Scientist: How does an antibody cover exposed hydrophobic side chains on a target's helices while also satisfying the polar and charged groups beside them? That is the problem posed by this site on a flavodoxin-like domain-containing protein from Methanomassiliicoccales.

The target sequence is: MKTLVTYLSLTGNTKKIAEAIYETISEEKEIKPLAEVKDLDDYNFVFIGFPVHQSGPPAKAKKFIESKAKGRKIALFVTHASPPGVPFLEPILVKCKVIADGSDLVGFFNCQGVLAQQVADMLLKMDDPKFQEFGKMRHTTVGHPNAEEVENARIFAKEIIKKI

The starting Fv is: VH: EVQLQQSGAELVKPGASVKLSCTASGFTFTYYYAHWVKQRPEQGLEWIGRIDQGIGDIRYDPKFQGKATITADTSSNSAYLQVSSLTSEDTAVYYCARSPYLALGMHYWGQGTSVTVSS VL: DIQMTQTTSSLSASLGDRVTISCRASQDIYNFLNWYQQKPDGTVKLLIYYASSLYSGVPSRFSGSGSGTDYSLTISNLEQEDVATYFCQQTLDDVWTFGGGTKLEIK

The two are predicted to dock like this:
Amino acid sequence: MKTLVTYLSLTGNTKKIAEAIYETISEEKEIKPLAEVKDLDDYNFVFIGFPVHQSGPPAKAKKFIESKAKGRKIALFVTHASPPGVPFLEPILVKCKVIADGSDLVGFFNCQGVLAQQVADMLLKMDDPKFQEFGKMRHTTVGHPNAEEVENARIFAKEIIKKI
Amino acid sequence: EVQLQQSGAELVKPGASVKLSCTASGFTFTYYYAHWVKQRPEQGLEWIGRIDQGIGDIRYDPKFQGKATITADTSSNSAYLQVSSLTSEDTAVYYCARSPYLALGMHYWGQGTSVTVSS
Amino acid sequence: DIQMTQTTSSLSASLGDRVTISCRASQDIYNFLNWYQQKPDGTVKLLIYYASSLYSGVPSRFSGSGSGTDYSLTISNLEQEDVATYFCQQTLDDVWTFGGGTKLEIK
Repeated sequence: MKTLVTYLSLTGNTKKIAEAIYETISEEKEIKPLAEVKDLDDYNFVFIGFPVHQSGPPAKAKKFIESKAKGRKIALFVTHASPPGVPFLEPILVKCKVIADGSDLVGFFNCQGVLAQQVADMLLKMDDPKFQEFGKMRHTTVGHPNAEEVENARIFAKEIIKKI
Repeated sequence: EVQLQQSGAELVKPGASVKLSCTASGFTFTYYYAHWVKQRPEQGLEWIGRIDQGIGDIRYDPKFQGKATITADTSSNSAYLQVSSLTSEDTAVYYCARSPYLALGMHYWGQGTSVTVSS
Repeated sequence: DIQMTQTTSSLSASLGDRVTISCRASQDIYNFLNWYQQKPDGTVKLLIYYASSLYSGVPSRFSGSGSGTDYSLTISNLEQEDVATYFCQQTLDDVWTFGGGTKLEIK
């Protein structure tokens, strides 16, 4: 009876949250990058984390969840670079949730992480003012996930463990 | 100044192939998805597929798998659609369009290219 | 594949009318529903995205509503320039699909 925390992380944002969730679990547990997970046969429950990439879940995370997590009890944790009040966040988070429609999704967590400089540079070059403003806001994302966001991830993990 | 300029009308024979172009001006095409859409005479719109030009990720409607090939050339700021093994069913107007990475919809469309397949 | 159905293929209305165009998805699409206008000359424009968000520059007489599998486009105070064919489109899946279209005419 063992819990897995697995994650895809591009800039370290999601790994930071995965580690906080892992530390919170008192029962038998493992933590692995997504690419190292061959199957889920040894686990009763899985926390699966990934960053938002190009307006939704990364293809690798989507493929893993749809093929390996089918029919399983899981929780998701997602990092994104969106500051509070950005109107595009809700649709993106819905896309992230729906890849788990074939699973028993027990919980969903999200928080802000740092926006990569390369992504900010690309947004600044787009011809839409909303994307340009998002790129200009990179400086507000530095330091995220912060201590409060990490603590919220621990609270999430405790709540999920109570439900399983 | 944002424009998607499509290549001119095509009259082609059954069994041949055609390659249509869509050139962007006023913006850098690689920051957007490029889409292709088919419309047969007196019919609705059919999404053929899209390309993320930045990473080369291509998605097709299964109905067009093997029939349509989407490519892009970042140096010419252009996307392309090749339609092979032409039949009368391929007589249509073909549109290119762009959508942002945040998937807000196809908010800019080219003027369309008419393709007529005639013996 | 997610099928999108517009059961009304054409309708006629008078200037100043309020018209509603319906669209149904074969499964829940979680508000990932766009509306497009195609003018008689072939010009296509985005009107509504994410079920109810009005695209920049689109007149406020256009509005979108619905959830789940059932969505609608409403045109209040119909104007001559609104003569067009209207298409819904789902964008939930990697394969985007259009409805069959609804042609709007002024009588």

Colleague: Every structure here is modelled, and every binding outcome is a prediction rather than a measurement. Numbering is sequential along each chain; antibody residues carry VH or VL, and the rest are the target's. Initially, VL aromatics cover P91, V94, K95 and V98, while VH reaches Q54, S55, F88 and the stretch from M122 to F131.

Scientist: What does VL Y49D+Y50V do?

Colleague: Computed binding goes down sharply. In the starting design, framework residue VL Y49 grazes K130, and VL Y50 in CDR-H3's neighbouring loop, CDR-L2, rests on P91. The variant cannot be placed reliably. Losing a ring against proline may hurt, but so may the new charge.

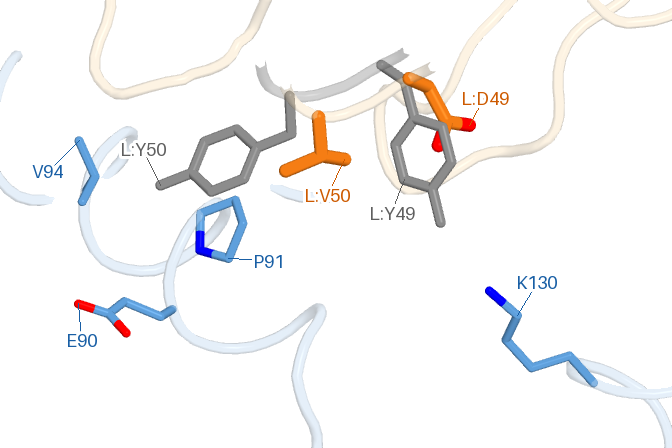
VL Y49D+Y50V near target E90, P91, V94 and K130, with old side chains gray, new ones orange and target residues blue. Here and below, any dashes link polar atoms that lie close in one sampled model; the discussion ignores those that don't recur across predictions.

Scientist: And VH Y31V, in CDR-H1?

Colleague: Predicted binding is improved, making this the current lead. The tyrosine lies against M122 and K125; valine keeps both and adds M126. A compact hydrophobic group probably fits more easily beside these methionines.

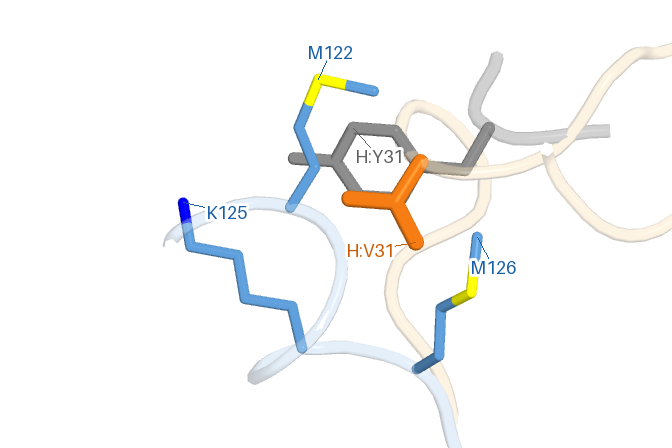
VH Y31V beside target M122, K125 and M126.

Scientist: How about VH F27N+A103Q?

Colleague: It is a poorer predicted binder than the current lead. Both positions make only glancing contacts: VH 27 switches from D127 to K125, and VH 103, in CDR-H3, from S55 to Q54 and K95. Meanwhile D127 loses its salt bridge with VH R98 and its backbone hydrogen bond with VH Y32, so the cost may be indirect.

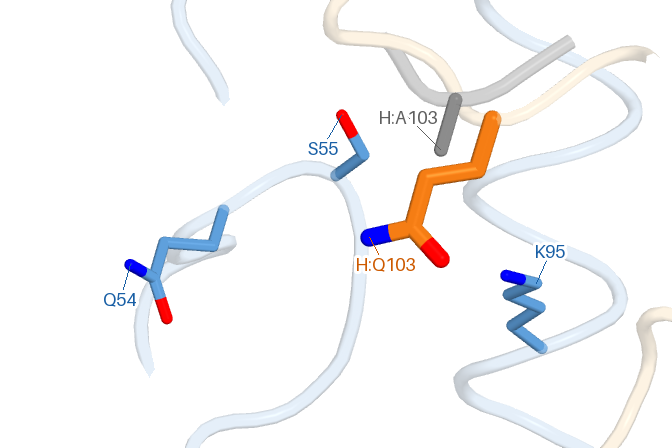
VH A103Q with target Q54, S55 and K95.

Scientist: What happens with VH V31N+P100I?

Colleague: Predicted binding is greatly reduced, and no dependable pose emerges. In the current lead, VH V31 meets M122, K125 and M126, while VH P100 in CDR-H3 meets F131. Asparagine may suit the methionines poorly, and replacing proline may loosen the loop, but the effects are inseparable here.

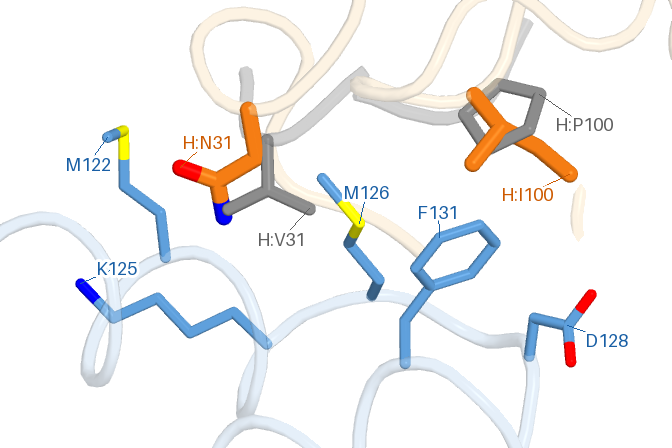
VH V31N+P100I with target M122, K125, M126 and F131.

Scientist: Suppose the substitutions are VH Y32F+R98A?

Colleague: Predicted binding is essentially unchanged, and the current lead stays. The hydrogen bonds and salt bridge to D127 vanish, and the antibody shifts. VH F32 leaves M126 and just brushes Q54, VH V31 trades K125 and M126 for Q118, and VH P100 leaves F131. New contacts may compensate: VH Y33 hydrogen-bonds to Q54, and VH I55 meets H53.

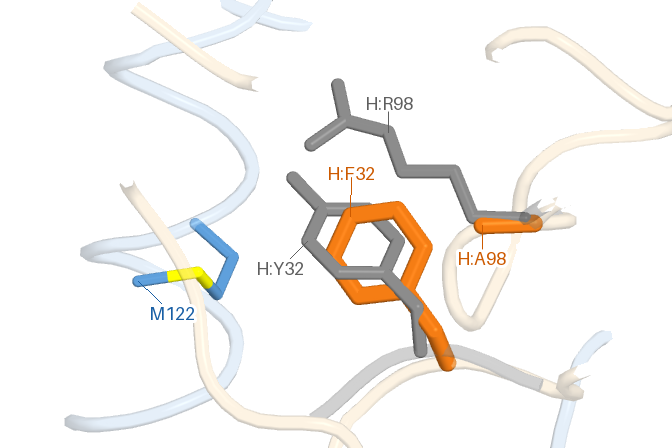
VH Y32F+R98A near target M122, with the old binder laid onto the new pose.

Scientist: What about VL Y30F+F32V, in CDR-L1?

Colleague: Computed binding drops steeply, leaving the pose uncertain. In the current lead, VL Y30 covers V94 and V98 and hydrogen-bonds to D101, while VL F32 spans P91, V94 and K95. The variant removes a bonding hydroxyl and a broad ring, and either could matter.

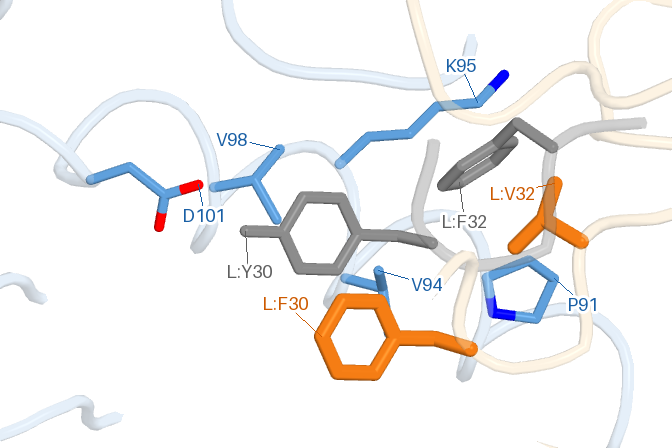
VL Y30F+F32V with target P91, V94, K95, V98 and D101.

Scientist: And VH Y101T+A103L, in CDR-H3?

Colleague: Computed binding goes up, and both substitutions join the current lead. Where alanine only skims S55, VH L103 nestles against S55, F88, P91 and I92. VH T101 meets F131, giving up the tyrosine's contacts with M122 and M126 and its backbone hydrogen bond to S55. VH P100 gains M126, while VH L102 loses F88, F131 and its own bond to S55. Leucine's hydrophobic coverage plausibly outweighs the losses, though neither substitution is tested alone.

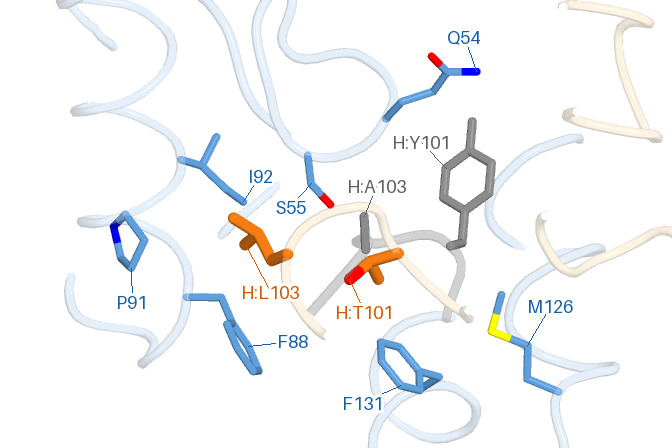
VH Y101T+A103L among target S55, F88, P91, I92, M126 and F131.

Scientist: What does VL L92V do in CDR-L3?

Colleague: It gives a much poorer predicted binder, with no trustworthy placement. The leucine makes only light contact with K95 and V98 in the current lead, so the contacts do not explain a loss this large.

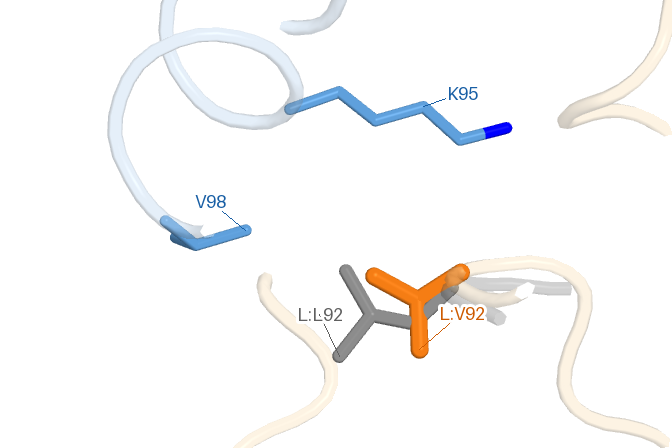
VL L92V near target K95 and V98, with the variant laid onto the earlier design's pose.

Scientist: How does VH Y33D+L102H fare?

Colleague: Predicted binding is reduced. VH D33 turns a faint contact with Q54 into a hydrogen bond, and VH H102, like the leucine, stays at the fringe of Q54 and K95. However, VH L103 loses S55 and I92, suggesting that the new bond does not repay the disturbed packing.

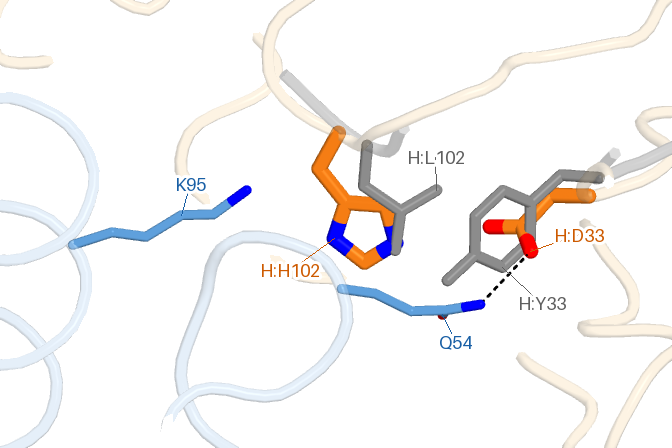
VH Y33D+L102H with target Q54 and K95.

Scientist: And VH P100S + VL Y49R?

Colleague: Computed binding goes down a long way. Proline sits against M126 and F131, whereas serine only grazes F131. VL Y49, which meets F88 in the current lead, becomes an arginine with no stable partner. CDR-H3 gains some contacts as it rearranges, but VH L103 again loses S55 and I92. Poorer hydrophobic packing is a likely cause.

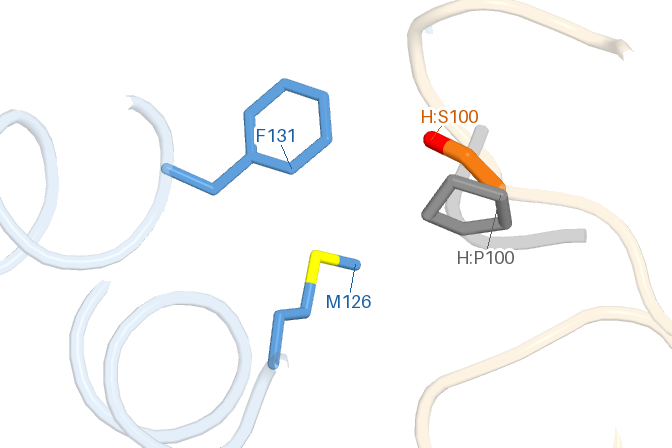
VH P100S beside target M126 and F131.

Scientist: What about VH T28D+D52F?

Colleague: This is a better predicted binder and becomes the current lead. In CDR-H2, VH 52 exchanges a hydrogen bond to Q54 for packing against M122, whose sulfur-containing side chain suits aromatic rings. VH I55 and VH D57 now lean on Q54, and VH L104 gains F131, although VH P100 loses M126. VH 28, previously unengaged, lightly contacts K125 with a complementary charge. Either substitution may contribute.

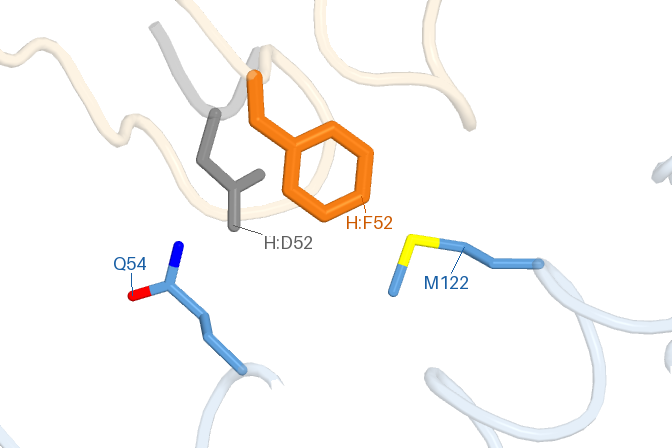
VH D52F with target Q54 and M122.

Scientist: What comes of VH Y33R+D57S?

Colleague: Computed binding goes down. Arginine preserves the hydrogen bond that VH Y33 now makes to Q54, but serine loses the bond and packing that VH D57 provides there. VH L104 also leaves F88. A new salt bridge between VL D93 and K62 apparently cannot compensate.

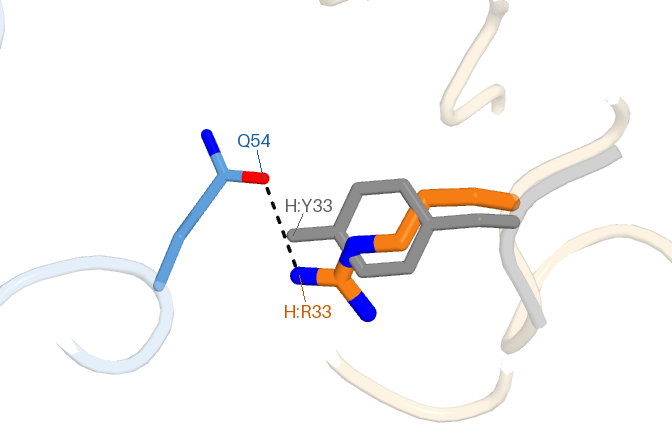
VH Y33R beside target Q54.

Scientist: And VH V31T + VL L92T?

Colleague: Predicted binding is strongly reduced. VH T31 retains valine's contacts with M122 and K125, while VL T92 still brushes K95 but no longer V98. VH F52 gains Q54, VH D57 lets go of it, and VH L104 loses F88. Since VL L92V alone is costly, replacing that leucine is a reasonable suspect, though unproven here.

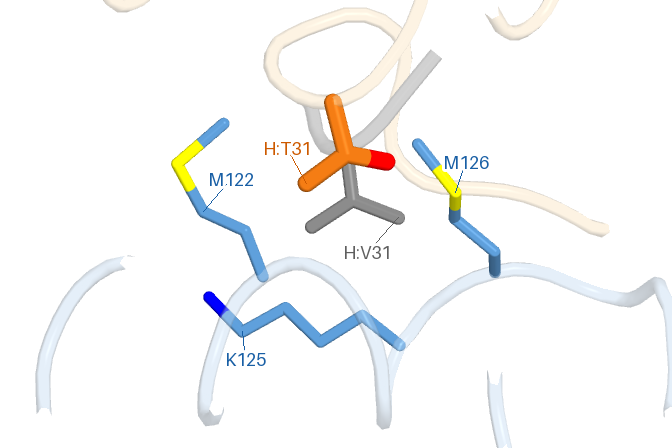
VH V31T with target M122, K125 and M126.

Scientist: How about VH Y32N + VL Y50F?

Colleague: The variant is a far poorer predicted binder. VL F50 still rests on P91, but VH N32 loses the tyrosine's packing with M126 and its hydrogen bonds to D127. VH D57 also loses its bond to Q54. Asparagine is probably too short to do the tyrosine's work.

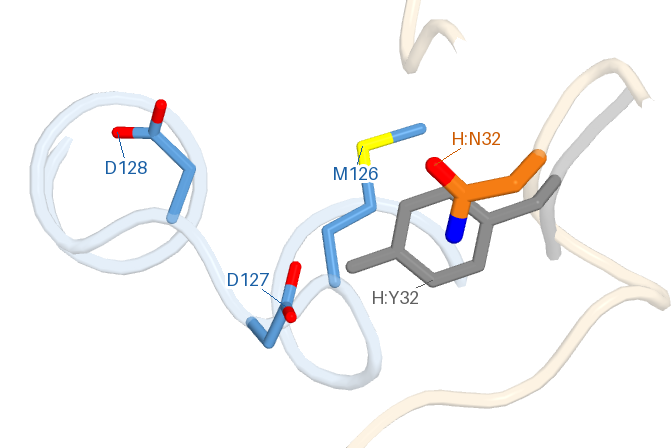
VH Y32N near target M126, D127 and D128.

Scientist: What does the reversion VH V31Y do?

Colleague: Predicted binding is reduced. Both side chains contact M122 and K125, and VH I55 even gains M122, so the contacts offer no clear explanation. Still, valine is favored over tyrosine in two different backgrounds.

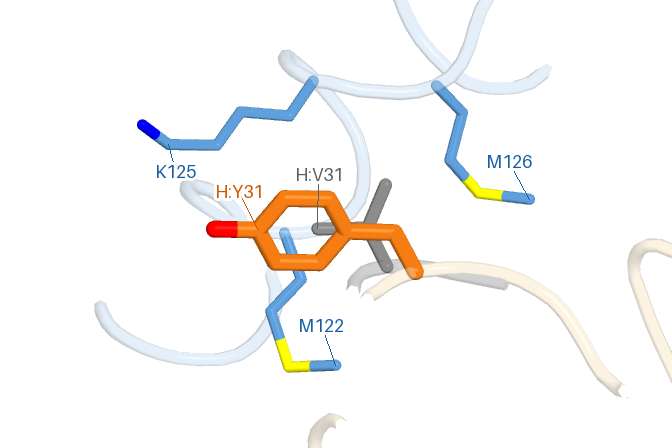
VH V31Y beside target M122, K125 and M126.

Scientist: And VH Y32K+D57S?

Colleague: Computed binding falls heavily. Lysine might be expected to pair with D127, yet it only skims K125, abandoning the tyrosine's contacts with M126 and D127. VH S57 keeps a hydrogen bond to Q54 without the packing, VH P100 loses F131, and VH L103 loses P91. A complementary charge seems insufficient without suitable geometry.

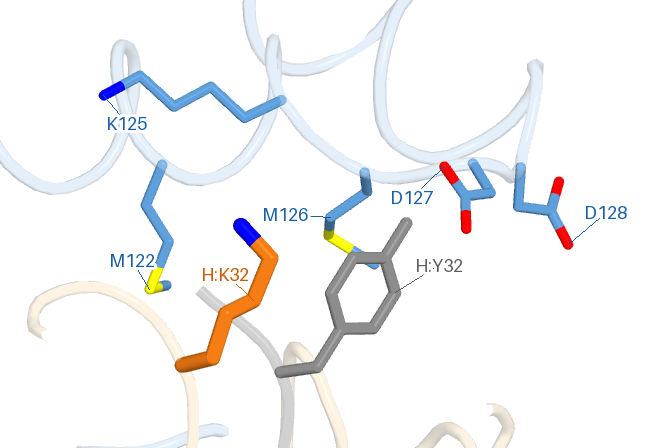
VH Y32K with target K125, M126, D127 and D128.

Scientist: What happens with VH V31Q + VL Y30N?

Colleague: Predicted binding is much reduced, and the pose is unresolved. Amides replace the valine against M122 and K125 and the tyrosine that covers V94 and V98 and bonds to D101. Both plausibly match these largely nonpolar surfaces less well.

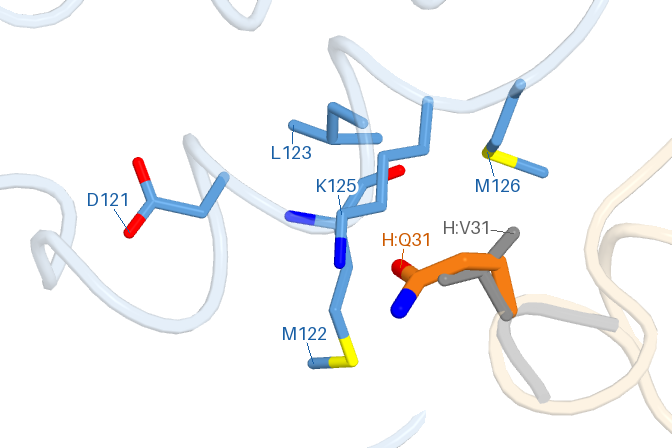
VH V31Q near target M122, K125 and M126, with the variant laid onto the earlier design's pose.

Scientist: Which design is best overall?

Colleague: The one carrying VH T28D+Y31V+D52F+Y101T+A103L, with VL unchanged. It is a far better predicted binder than the start, and its interface is modelled with confidence.

Its sequence is: VH: EVQLQQSGAELVKPGASVKLSCTASGFDFTVYYAHWVKQRPEQGLEWIGRIFQGIGDIRYDPKFQGKATITADTSSNSAYLQVSSLTSEDTAVYYCARSPTLLLGMHYWGQGTSVTVSS VL: DIQMTQTTSSLSASLGDRVTISCRASQDIYNFLNWYQQKPDGTVKLLIYYASSLYSGVPSRFSGSGSGTDYSLTISNLEQEDVATYFCQQTLDDVWTFGGGTKLEIK

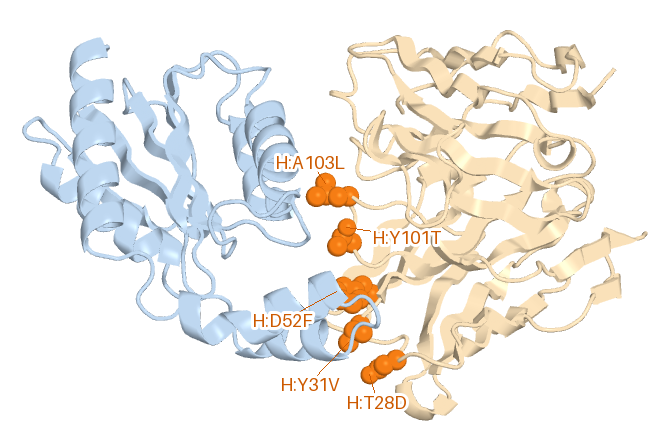
The whole final complex, with the target pale blue, the binder pale orange and side chains that differ from the start as orange spheres.

Scientist: So what does this target want from a binder?

Colleague: The predictions favor hydrophobic packing bordered by well-placed polar groups. In CDR-H3, leucines at VH 103 and 104 cover F88, P91, I92 and F131, with VH P100 and VH T101 also against F131. M122 suits a compact valine at VH 31 and accommodates a ring at VH 52. Aromatics at VL 30, 32 and 50 cover the helix from P91 to V98. Among polar contacts, VH Y33 and VH D57 hold Q54, VL Y30 holds D101, and VH Y32 and VH R98 hold D127, although a shifted pose does about as well without that last pairing.

The predictions argue against shortening VL L92 or restoring tyrosine at VH 31. With less certainty, because the substitutions come in pairs, they also disfavor stripping the VL aromatics, replacing VH P100, putting polar side chains at VH 31, and using asparagine or lysine at VH 32.